Side-chain substitutions in an antibody against a helix-turn-helix regulator

The surface covered by this antibody Fv was a largely hydrophobic patch, formed by helices and a short loop and edged with charged residues, on a helix-turn-helix transcriptional regulator from Gammaproteobacteria. All structures and binding effects described here were computed, not measured.

Target sequence: MVHISFSRNFKSANGISFNTWLINARLNQSLELLESTNLAVTEVSEKAGFSSEQIYRKHFVQKYGIAPKAWKKMFKSKSTR

Starting antibody: VH: QVQLVQSGAEVKKPGSSVKVSCKASGGSISKFGISWVRQAPGQGLEWMGWIFPSVDETNYAQKFQGRVIITADESSNTAYMELNSLKSEDTAVYYCAKFDLRFFALRSGDGKGGLDIWGQGTMVTVSS VL: DIVLTQTPLSLPVSLGDQASISCRSSQSLLTFFGNNQLHWYLQKPGQSPKLLIYKASNRASGVPDRFSGSGSGTDFTLKISRVEAEDLGVYFCSQQLYFTPLTFGAGTKLELK

A model of the two together, with the target as the first chain:
Amino acid sequence: MVHISFSRNFKSANGISFNTWLINARLNQSLELLESTNLAVTEVSEKAGFSSEQIYRKHFVQKYGIAPKAWKKMFKSKSTR
Amino acid sequence: QVQLVQSGAEVKKPGSSVKVSCKASGGSISKFGISWVRQAPGQGLEWMGWIFPSVDETNYAQKFQGRVIITADESSNTAYMELNSLKSEDTAVYYCAKFDLRFFALRSGDGKGGLDIWGQGTMVTVSS
Amino acid sequence: DIVLTQTPLSLPVSLGDQASISCRSSQSLLTFFGNNQLHWYLQKPGQSPKLLIYKASNRASGVPDRFSGSGSGTDFTLKISRVEAEDLGVYFCSQQLYFTPLTFGAGTKLELK
Repeated sequence: MVHISFSRNFKSANGISFNTWLINARLNQSLELLESTNLAVTEVSEKAGFSSEQIYRKHFVQKYGIAPKAWKKMFKSKSTR
Repeated sequence: QVQLVQSGAEVKKPGSSVKVSCKASGGSISKFGISWVRQAPGQGLEWMGWIFPSVDETNYAQKFQGRVIITADESSNTAYMELNSLKSEDTAVYYCAKFDLRFFALRSGDGKGGLDIWGQGTMVTVSS
Repeated sequence: DIVLTQTPLSLPVSLGDQASISCRSSQSLLTFFGNNQLHWYLQKPGQSPKLLIYKASNRASGVPDRFSGSGSGTDFTLKISRVEAEDLGVYFCSQQLYFTPLTFGAGTKLELK
């Protein structure tokens, strides 16, 4: 009863489920790690809070249309200045 | 200042293949992406795929997966689109168009966006 | 794939009229970084499409200020304050949200009455 109410209230207030919101937040956080560090994709997935690199990669590709490694190659800073 | 010049019109038989070229000038294709878009006579625009030559990354529309091959040759500053197993419904004008990384999801919002430079188009006619 | 629905599909006008074209997206086109990935193109008869408006509201180089774009998320509008003969043709909206499949609206033909 109470947890059903939480899920319904969250979706009503935010337009998406809590699980979807959480996945999006983790994916967005991972972009910073990919762009600003030399961490391997495995390490990025862990620091972003995903249970495995495979799950991270699946969600990342679904949302952004390319793999995390490709994102890093395309958007990696040329200068740390 | 970037210009994209495409190869000339082609007439093809069903079952054959076509390879359209897209030569860039005024800038290096290593600095931007190339999308391929087609337009059947009297119809709208249909995206086929893109390539980002500098990172050797490609993406194809699901409709064309397995039939289209998009490549680039940085030494000749030319991108290519090859469409295999041609059918009469592949009769269309084929365009290449440039896009820049800065219009994707970057923190800075000062980049341009969209397909900002288009080739002149290549008519491909598929008839028996 | 993200579906873009343009209305109207045909827009007859007289020269000097104001024109308004709508594009509605099946998903929000607003990125995490605050940019709407919705673009407008004009294709004049016998020509390649040309970029008019990028990221919902920014005019491309050389585009007259009678063209304006507005909207956010899922609902977008292109306006022409005073239609000139050179503005006739087919207008397409398009999206490329991140690197997901690029899609186009069906087009709106701006033509003389």

Numbering is sequential along each chain. Antibody residues carry the label VH or VL, and unlabelled residues belong to the target.

At the start, VL Phe99 in CDR-L3 formed a main-chain hydrogen bond with Tyr64 and lay against Gly65, Ile66, Trp71, Met74 and Phe75. Its neighbor VL Tyr98 rested on Tyr64, while CDR-L1 reached Asn28 and Leu31. CDR-H2 covered Ile66, Ala70, Lys73 and Met74, and CDR-H3 met Trp71, Met74, Phe75 and Glu32. Each mutant was built on the baseline, the best design up to that point, and compared with it.

VH L101T/D110N was evaluated for its effect on binding, and the prediction was favorable. Both positions lay in CDR-H3. VH Leu101 had touched Met74 and Phe75, whereas the smaller threonine kept only Phe75, and position 110 had no lasting contact in either form. Elsewhere, VH Phe104 reached Phe75, and VH Leu106 met Glu32 and hydrogen-bonded through its backbone to Glu35. The gain may therefore have come from a resettled loop. This mutant became the baseline.

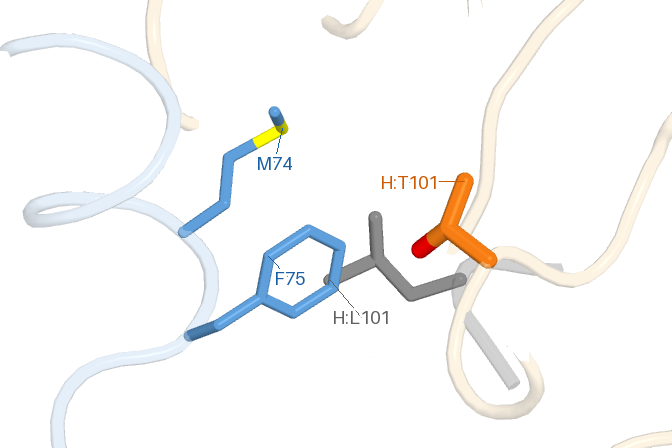
VH L101T beside Met74 and Phe75, with the old side chain in gray, the new one in orange and target residues in blue. Here and below, any dashes link polar atoms that lie close in one sampled model; the text counts only contacts that most of the models share.

In this binder, VH A105V with VL F32M/T100R boosted predicted binding. In CDR-L3, VL Thr100 had only grazed the target, but the longer arginine lay against Lys63 and Tyr64. In CDR-L1, flexible VL Met32 kept the Asn28 contact and added Leu31. VH Val105 lost the alanine's contact with Phe75, and the surrounding loop traded several contacts, gaining a salt bridge from VH Arg107 to Glu35. Wider VL coverage was a plausible cause, and all three substitutions were carried forward.

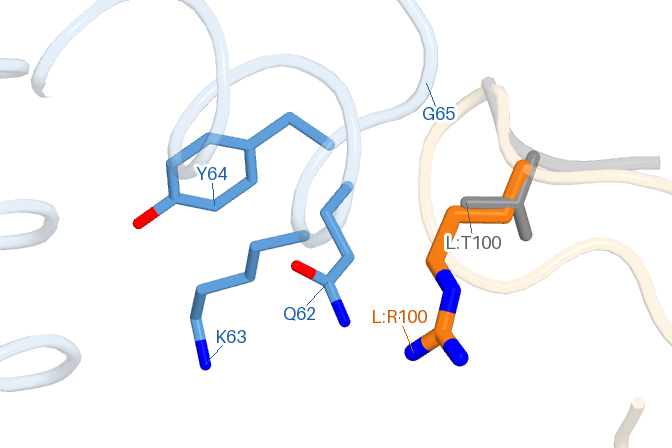
VL T100R beside target residues Gln62, Lys63, Tyr64 and Gly65.

The VH F103Y plus VL F99R form was predicted to grip the target far less tightly. No reliable bound arrangement emerged, so the new contacts were unknown. VH Phe103 had touched Phe75, and VL Phe99 had sat among Ile66, Trp71 and Met74. Placing a charge in those nonpolar surroundings probably cost more than adding a hydroxyl at VH 103.

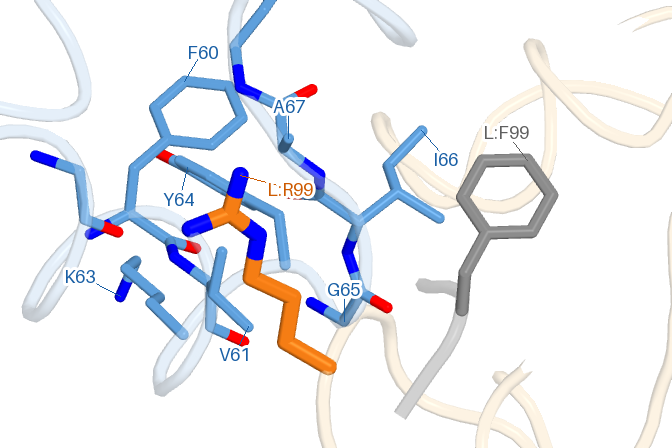
VL F99R, overlaid on the baseline pose, near target residues including Tyr64, Gly65 and Ile66.

Introducing VL Y98W/R100G greatly decreased the computed affinity. The tryptophan kept Tyr64 and added Trp71, but the glycine gave up the arginine's hold on Lys63 and only brushed Tyr64 and Gly65. CDR-H3 also exchanged contacts and lost its salt bridge to Glu35. Removing a side chain, and perhaps loosening CDR-L3, may have outweighed anything the larger ring offered.

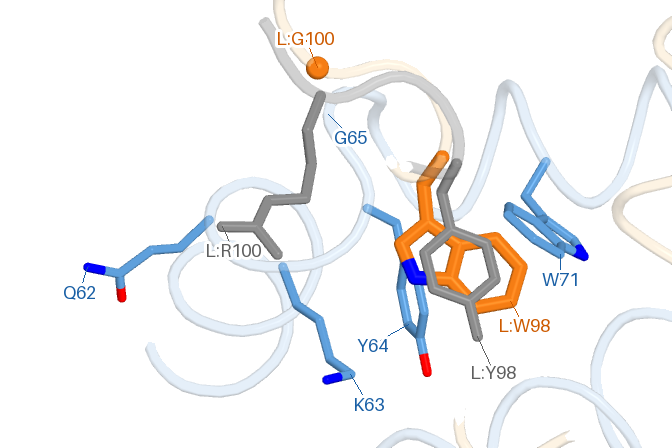
VL Y98W/R100G with target residues Lys63, Tyr64, Gly65 and Trp71.

The VH T101M plus VL F99H variant was expected to bind much less tightly than the baseline. VH Thr101 had been only marginally in contact with Met74, and the mutant could not be placed on the target with confidence. Histidine is smaller and more polar than phenylalanine, so a poor fit in the hydrophobic seat of VL Phe99 was the likelier explanation.

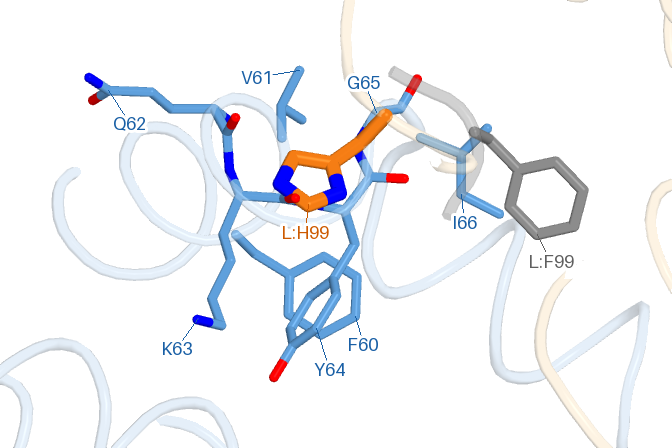
VL F99H, overlaid on the baseline pose, near target residues including Tyr64, Gly65 and Ile66.

Relative to the baseline, VH N59Q with VL Y98W seemed in the model to disfavor complex formation. The longer glutamine in CDR-H2 turned a glancing contact into a hydrogen bond with the Gly65 backbone, and the tryptophan again spanned Tyr64 and Trp71. However, VH Val55 left Ala70 and VH Leu106 left Trp71. Both mutants containing VL Trp98 had lost ground, which suggested that the bulkier ring disturbed the fit.

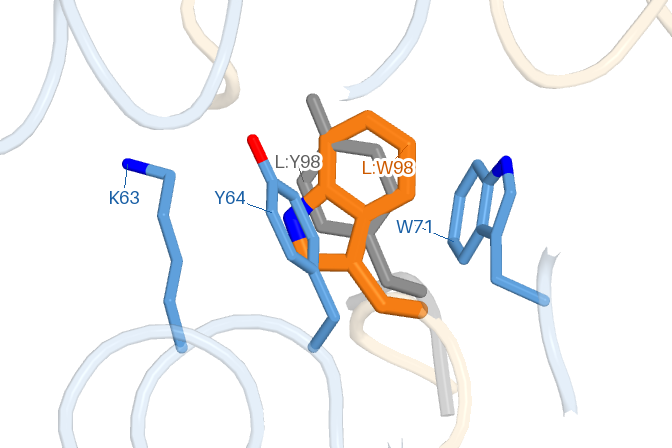
VL Y98W with target residues Lys63, Tyr64 and Trp71.

VH R107Q with VL Y98N was evaluated next, and the computed call was strongly unfavorable. No dependable pose was found. Neutral glutamine could not reproduce the salt bridge from VH Arg107 to Glu35, and asparagine lacked the ring that VL Tyr98 had laid against Tyr64. Either loss could have contributed.

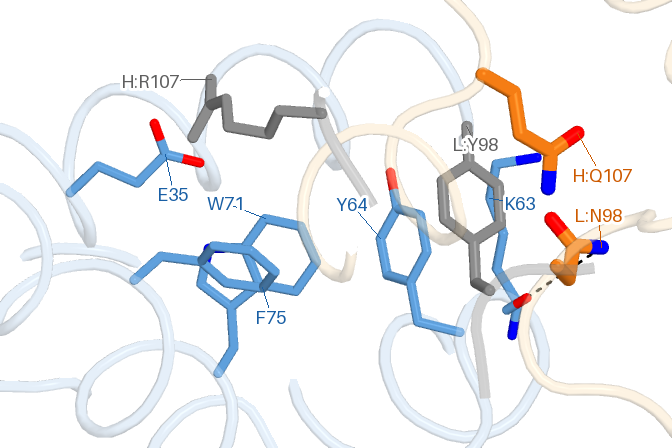
VL Y98N and VH R107Q with target residues including Glu35, Tyr64 and Trp71.

VH F52I/T101Y boosted the modelled binding. Isoleucine in CDR-H2 preserved the phenylalanine's contact with Met74. Where VH Thr101 had scarcely reached Met74, the tyrosine covered both Met74 and Phe75, a sulfur-containing and an aromatic side chain that suit a ring. VH Val105 settled onto Trp71 and Phe75, and VH Glu57 reached Ile66. VH Phe103 and VH Leu106 lost their contacts and the Glu35 salt bridge opened, so tighter hydrophobic packing apparently compensated. This pair entered the baseline.

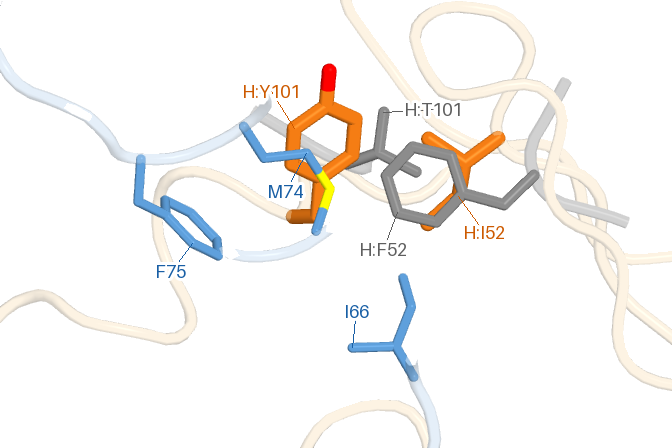
VH F52I/T101Y with target residues Ile66, Met74 and Phe75.

The VH V105S plus VL T31D form was predicted to grip about as tightly as the baseline. Serine gave up Trp71, kept Phe75 and hydrogen-bonded to Glu35, while VH Leu106 engaged Leu31, Glu32 and Glu35. VL 31, in CDR-L1, made no persistent contact with either side chain. The VH Ser54 hydrogen bond to Lys73 and the VL Met32 contact with Asn28 disappeared. Gains and losses seemed to cancel, and the baseline was retained.

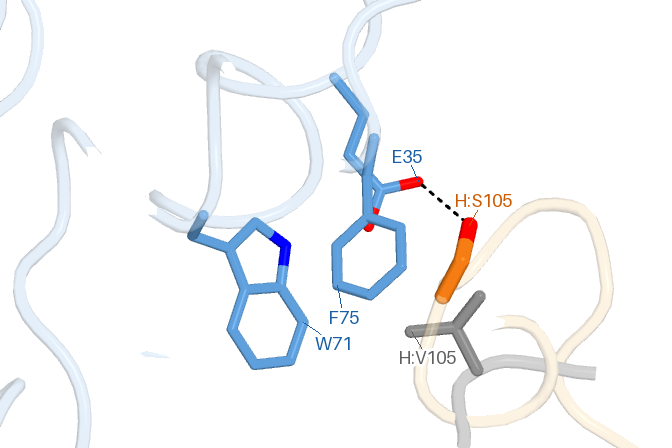
VH V105S with target residues Glu35, Trp71 and Phe75.

Introducing VH Y101F with VL Y98N sharply decreased the predicted affinity. The phenylalanine still covered Met74 and Phe75, and the asparagine still touched Tyr64. VH Val105 lost Trp71, while VH Arg107 gained salt bridges to Glu32 and Glu35. These contacts hardly explained so large a drop, although a small amide was probably a poor replacement for the ring at VL 98.

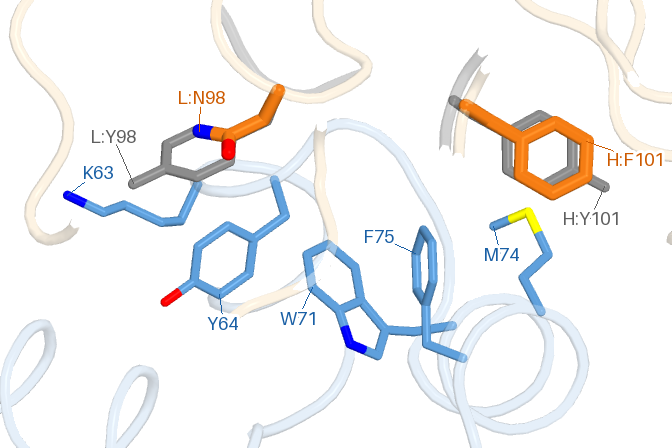
VH Y101F and VL Y98N with target residues including Tyr64, Met74 and Phe75.

The VL M32L/F33W variant was expected to bind about as well as the baseline. Leucine kept Asn28 and exchanged Leu31 for Tyr64, and tryptophan rested on Trp71 as the phenylalanine had. This part of CDR-L1 appeared to tolerate hydrophobic residues of different shapes, but the pair was not adopted.

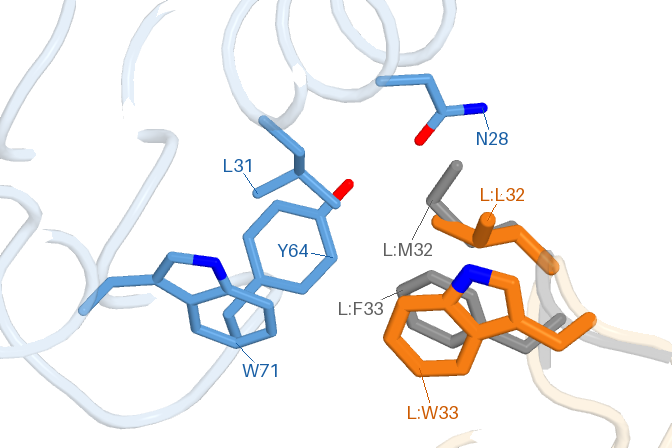
VL M32L/F33W with target residues Asn28, Leu31, Tyr64 and Trp71.

Relative to the baseline, VH V105D with VL F99D seemed by computation to disfavor the complex strongly. No credible binding geometry was obtained. Both original side chains had lain against Trp71 and Phe75. A carboxylate is costly to strip of water, and these rings offered no positive charge in return.

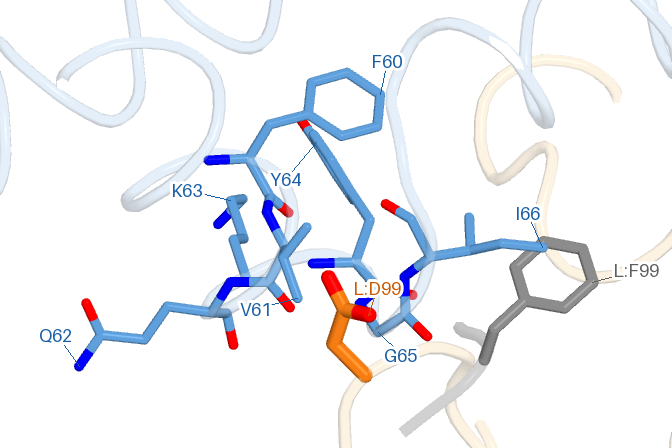
VL F99D, overlaid on the baseline pose, near target residues including Tyr64, Gly65 and Ile66.

When VH V105S/L106V was evaluated, the prediction was roughly neutral. Serine again exchanged Trp71 for a hydrogen bond to Glu35 while keeping Phe75. VH Leu106 had been disengaged, whereas the valine touched Leu31, Glu32 and Glu35 and hydrogen-bonded to Glu35 through its backbone. Leucine had done much the same in the earlier V105S mutant, so the shift probably followed the serine. The baseline stood.

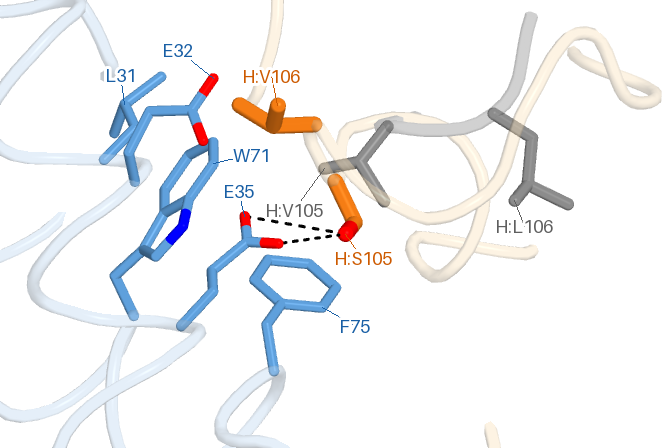
VH V105S/L106V with target residues Leu31, Glu32, Glu35, Trp71 and Phe75.

In this binder, VH S54D with VL Y98Q greatly reduced predicted binding. In CDR-H2, the aspartate lost the backbone hydrogen bond to Lys73 and formed no salt bridge in its place. The glutamine still met Tyr64, but without an aromatic face. VH Trp50 left Ile66, and VH Tyr101 and VH Val105 both left Phe75. New CDR-H3 contacts with Met74 and Lys78 apparently did not offset this loosening.

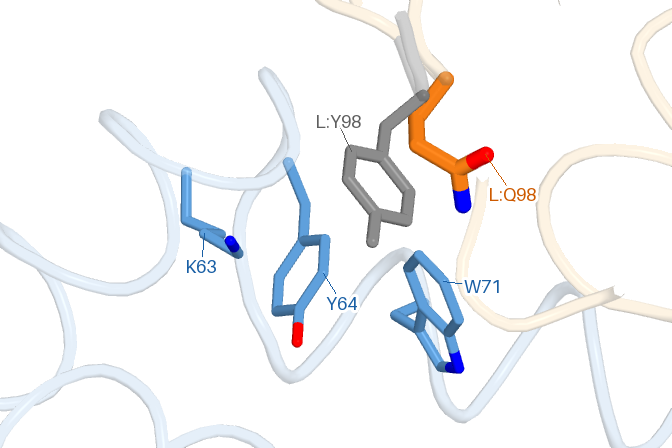
VL Y98Q with target residues Lys63, Tyr64 and Trp71.

The VH S54L plus VL R100G form gripped the target less tightly in the model. Leucine replaced the hydrogen bond to Lys73 with packing against Lys73 and Met74. Glycine again abandoned Lys63 and only skimmed Tyr64 and Gly65. The recurrence pointed toward a useful role for VL Arg100, although the lost hydrogen bond could also have mattered.

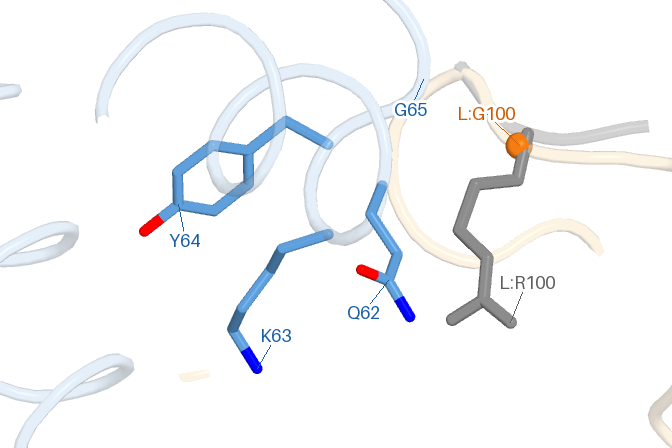
VL R100G with target residues Gln62, Lys63, Tyr64 and Gly65.

Introducing VH Y101I with VL R100T decreased the computed affinity. Isoleucine held Met74 but not Phe75, and the restored threonine touched Tyr64 instead of Lys63. VH Phe104 took over the Trp71 contact from VH Val105. Both new side chains were shorter and branched, and lost reach was a reasonable explanation.

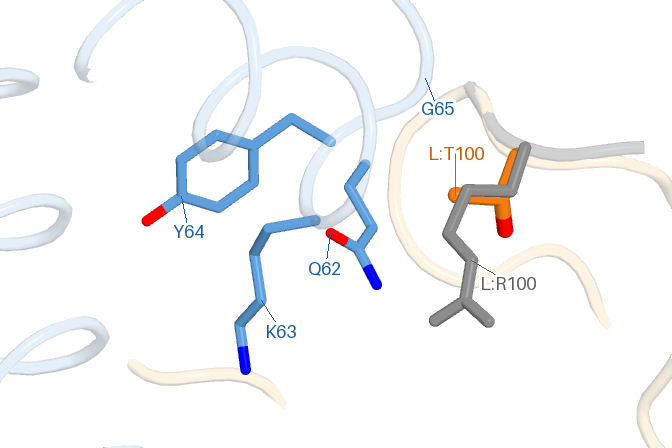
VL R100T with target residues Gln62, Lys63, Tyr64 and Gly65.

The VH E57K plus VL Y98L/R100Q variant was expected to bind far less tightly than the baseline. Its position on the target remained unresolved. VH Glu57 had lain against Ile66 and Ala70, VL Tyr98 against Tyr64, and VL Arg100 against Lys63. The mutant reversed a charge near a lysine-rich helix, removed a ring and shortened a side chain, and these effects could not be separated.

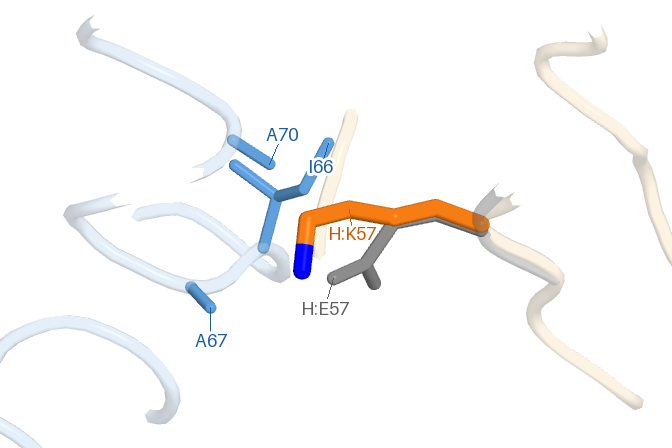
VH E57K, overlaid on the baseline pose, near target residues Ile66, Ala67 and Ala70.

Relative to the baseline, VH W50R with VL F99I seemed to strongly disfavor the modelled complex. The arginine in CDR-H2 traded the tryptophan's packing against Ile66 for a hydrogen bond to the Gly65 backbone. The isoleucine kept the main-chain bond to Tyr64 and the Ile66 contact but lost Gly65, Trp71, Met74 and Phe75. VH Tyr101 also left Phe75. Although VH Phe104 gained Trp71 and VL Arg100 gained Tyr64, the hydrophobic center was probably underfilled.

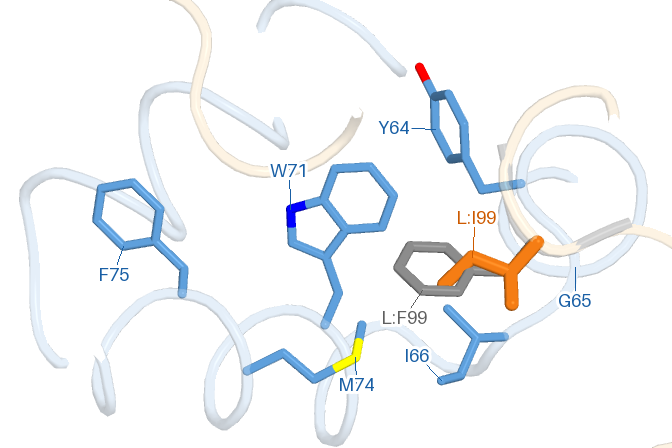
VL F99I with target residues Tyr64, Gly65, Ile66, Trp71, Met74 and Phe75.

The best design overall was the baseline established by VH F52I/T101Y. It differed from the start by VH F52I/L101Y/A105V/D110N and VL F32M/T100R, had a confidently modelled interface, and was predicted to bind far better than the starting antibody.

Final antibody: VH: QVQLVQSGAEVKKPGSSVKVSCKASGGSISKFGISWVRQAPGQGLEWMGWIIPSVDETNYAQKFQGRVIITADESSNTAYMELNSLKSEDTAVYYCAKFDYRFFVLRSGNGKGGLDIWGQGTMVTVSS VL: DIVLTQTPLSLPVSLGDQASISCRSSQSLLTMFGNNQLHWYLQKPGQSPKLLIYKASNRASGVPDRFSGSGSGTDFTLKISRVEAEDLGVYFCSQQLYFRPLTFGAGTKLELK

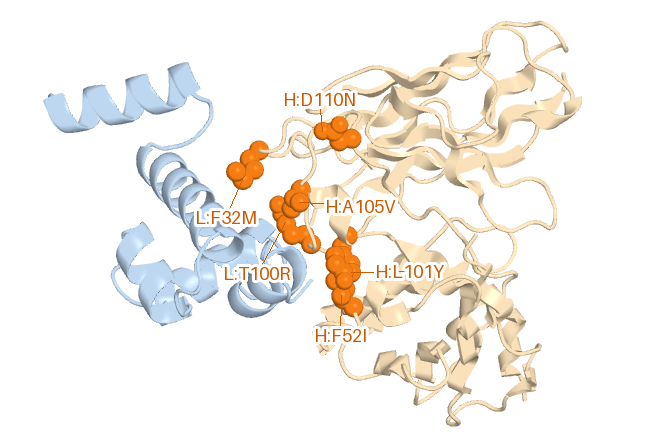
The whole final complex, with the target in pale blue, the antibody in pale orange and side chains that differ from the start as orange spheres.

Because substitutions were always made together, the preferences at individual positions remained inferences. The predictions chiefly favored hydrophobic coverage of Tyr64, Ile66, Trp71, Met74 and Phe75. Phenylalanine at VL 99 filled the center, with its main chain bonded to Tyr64, and tyrosine at VL 98 lay alongside. Every mutant that replaced either fared worse. Around them, the favored arrangement had tyrosine at VH 101 over Met74 and Phe75, tryptophan at VH 50 on Ile66, a hydrophobic residue at VH 52 on Met74, and the long arginine at VL 100 along Lys63. It also kept VH Ser54 bonded to Lys73 and VH Glu57 beside Ile66 and Ala70.

There was more latitude at the rim, where VL 32 and 33 accepted other hydrophobic residues and VH 105 accepted valine or serine. The predictions argued against placing charged or small polar groups in the hydrophobic center, shortening VL 100, or giving up aromatic packing for an extra hydrogen bond or salt bridge at the edge.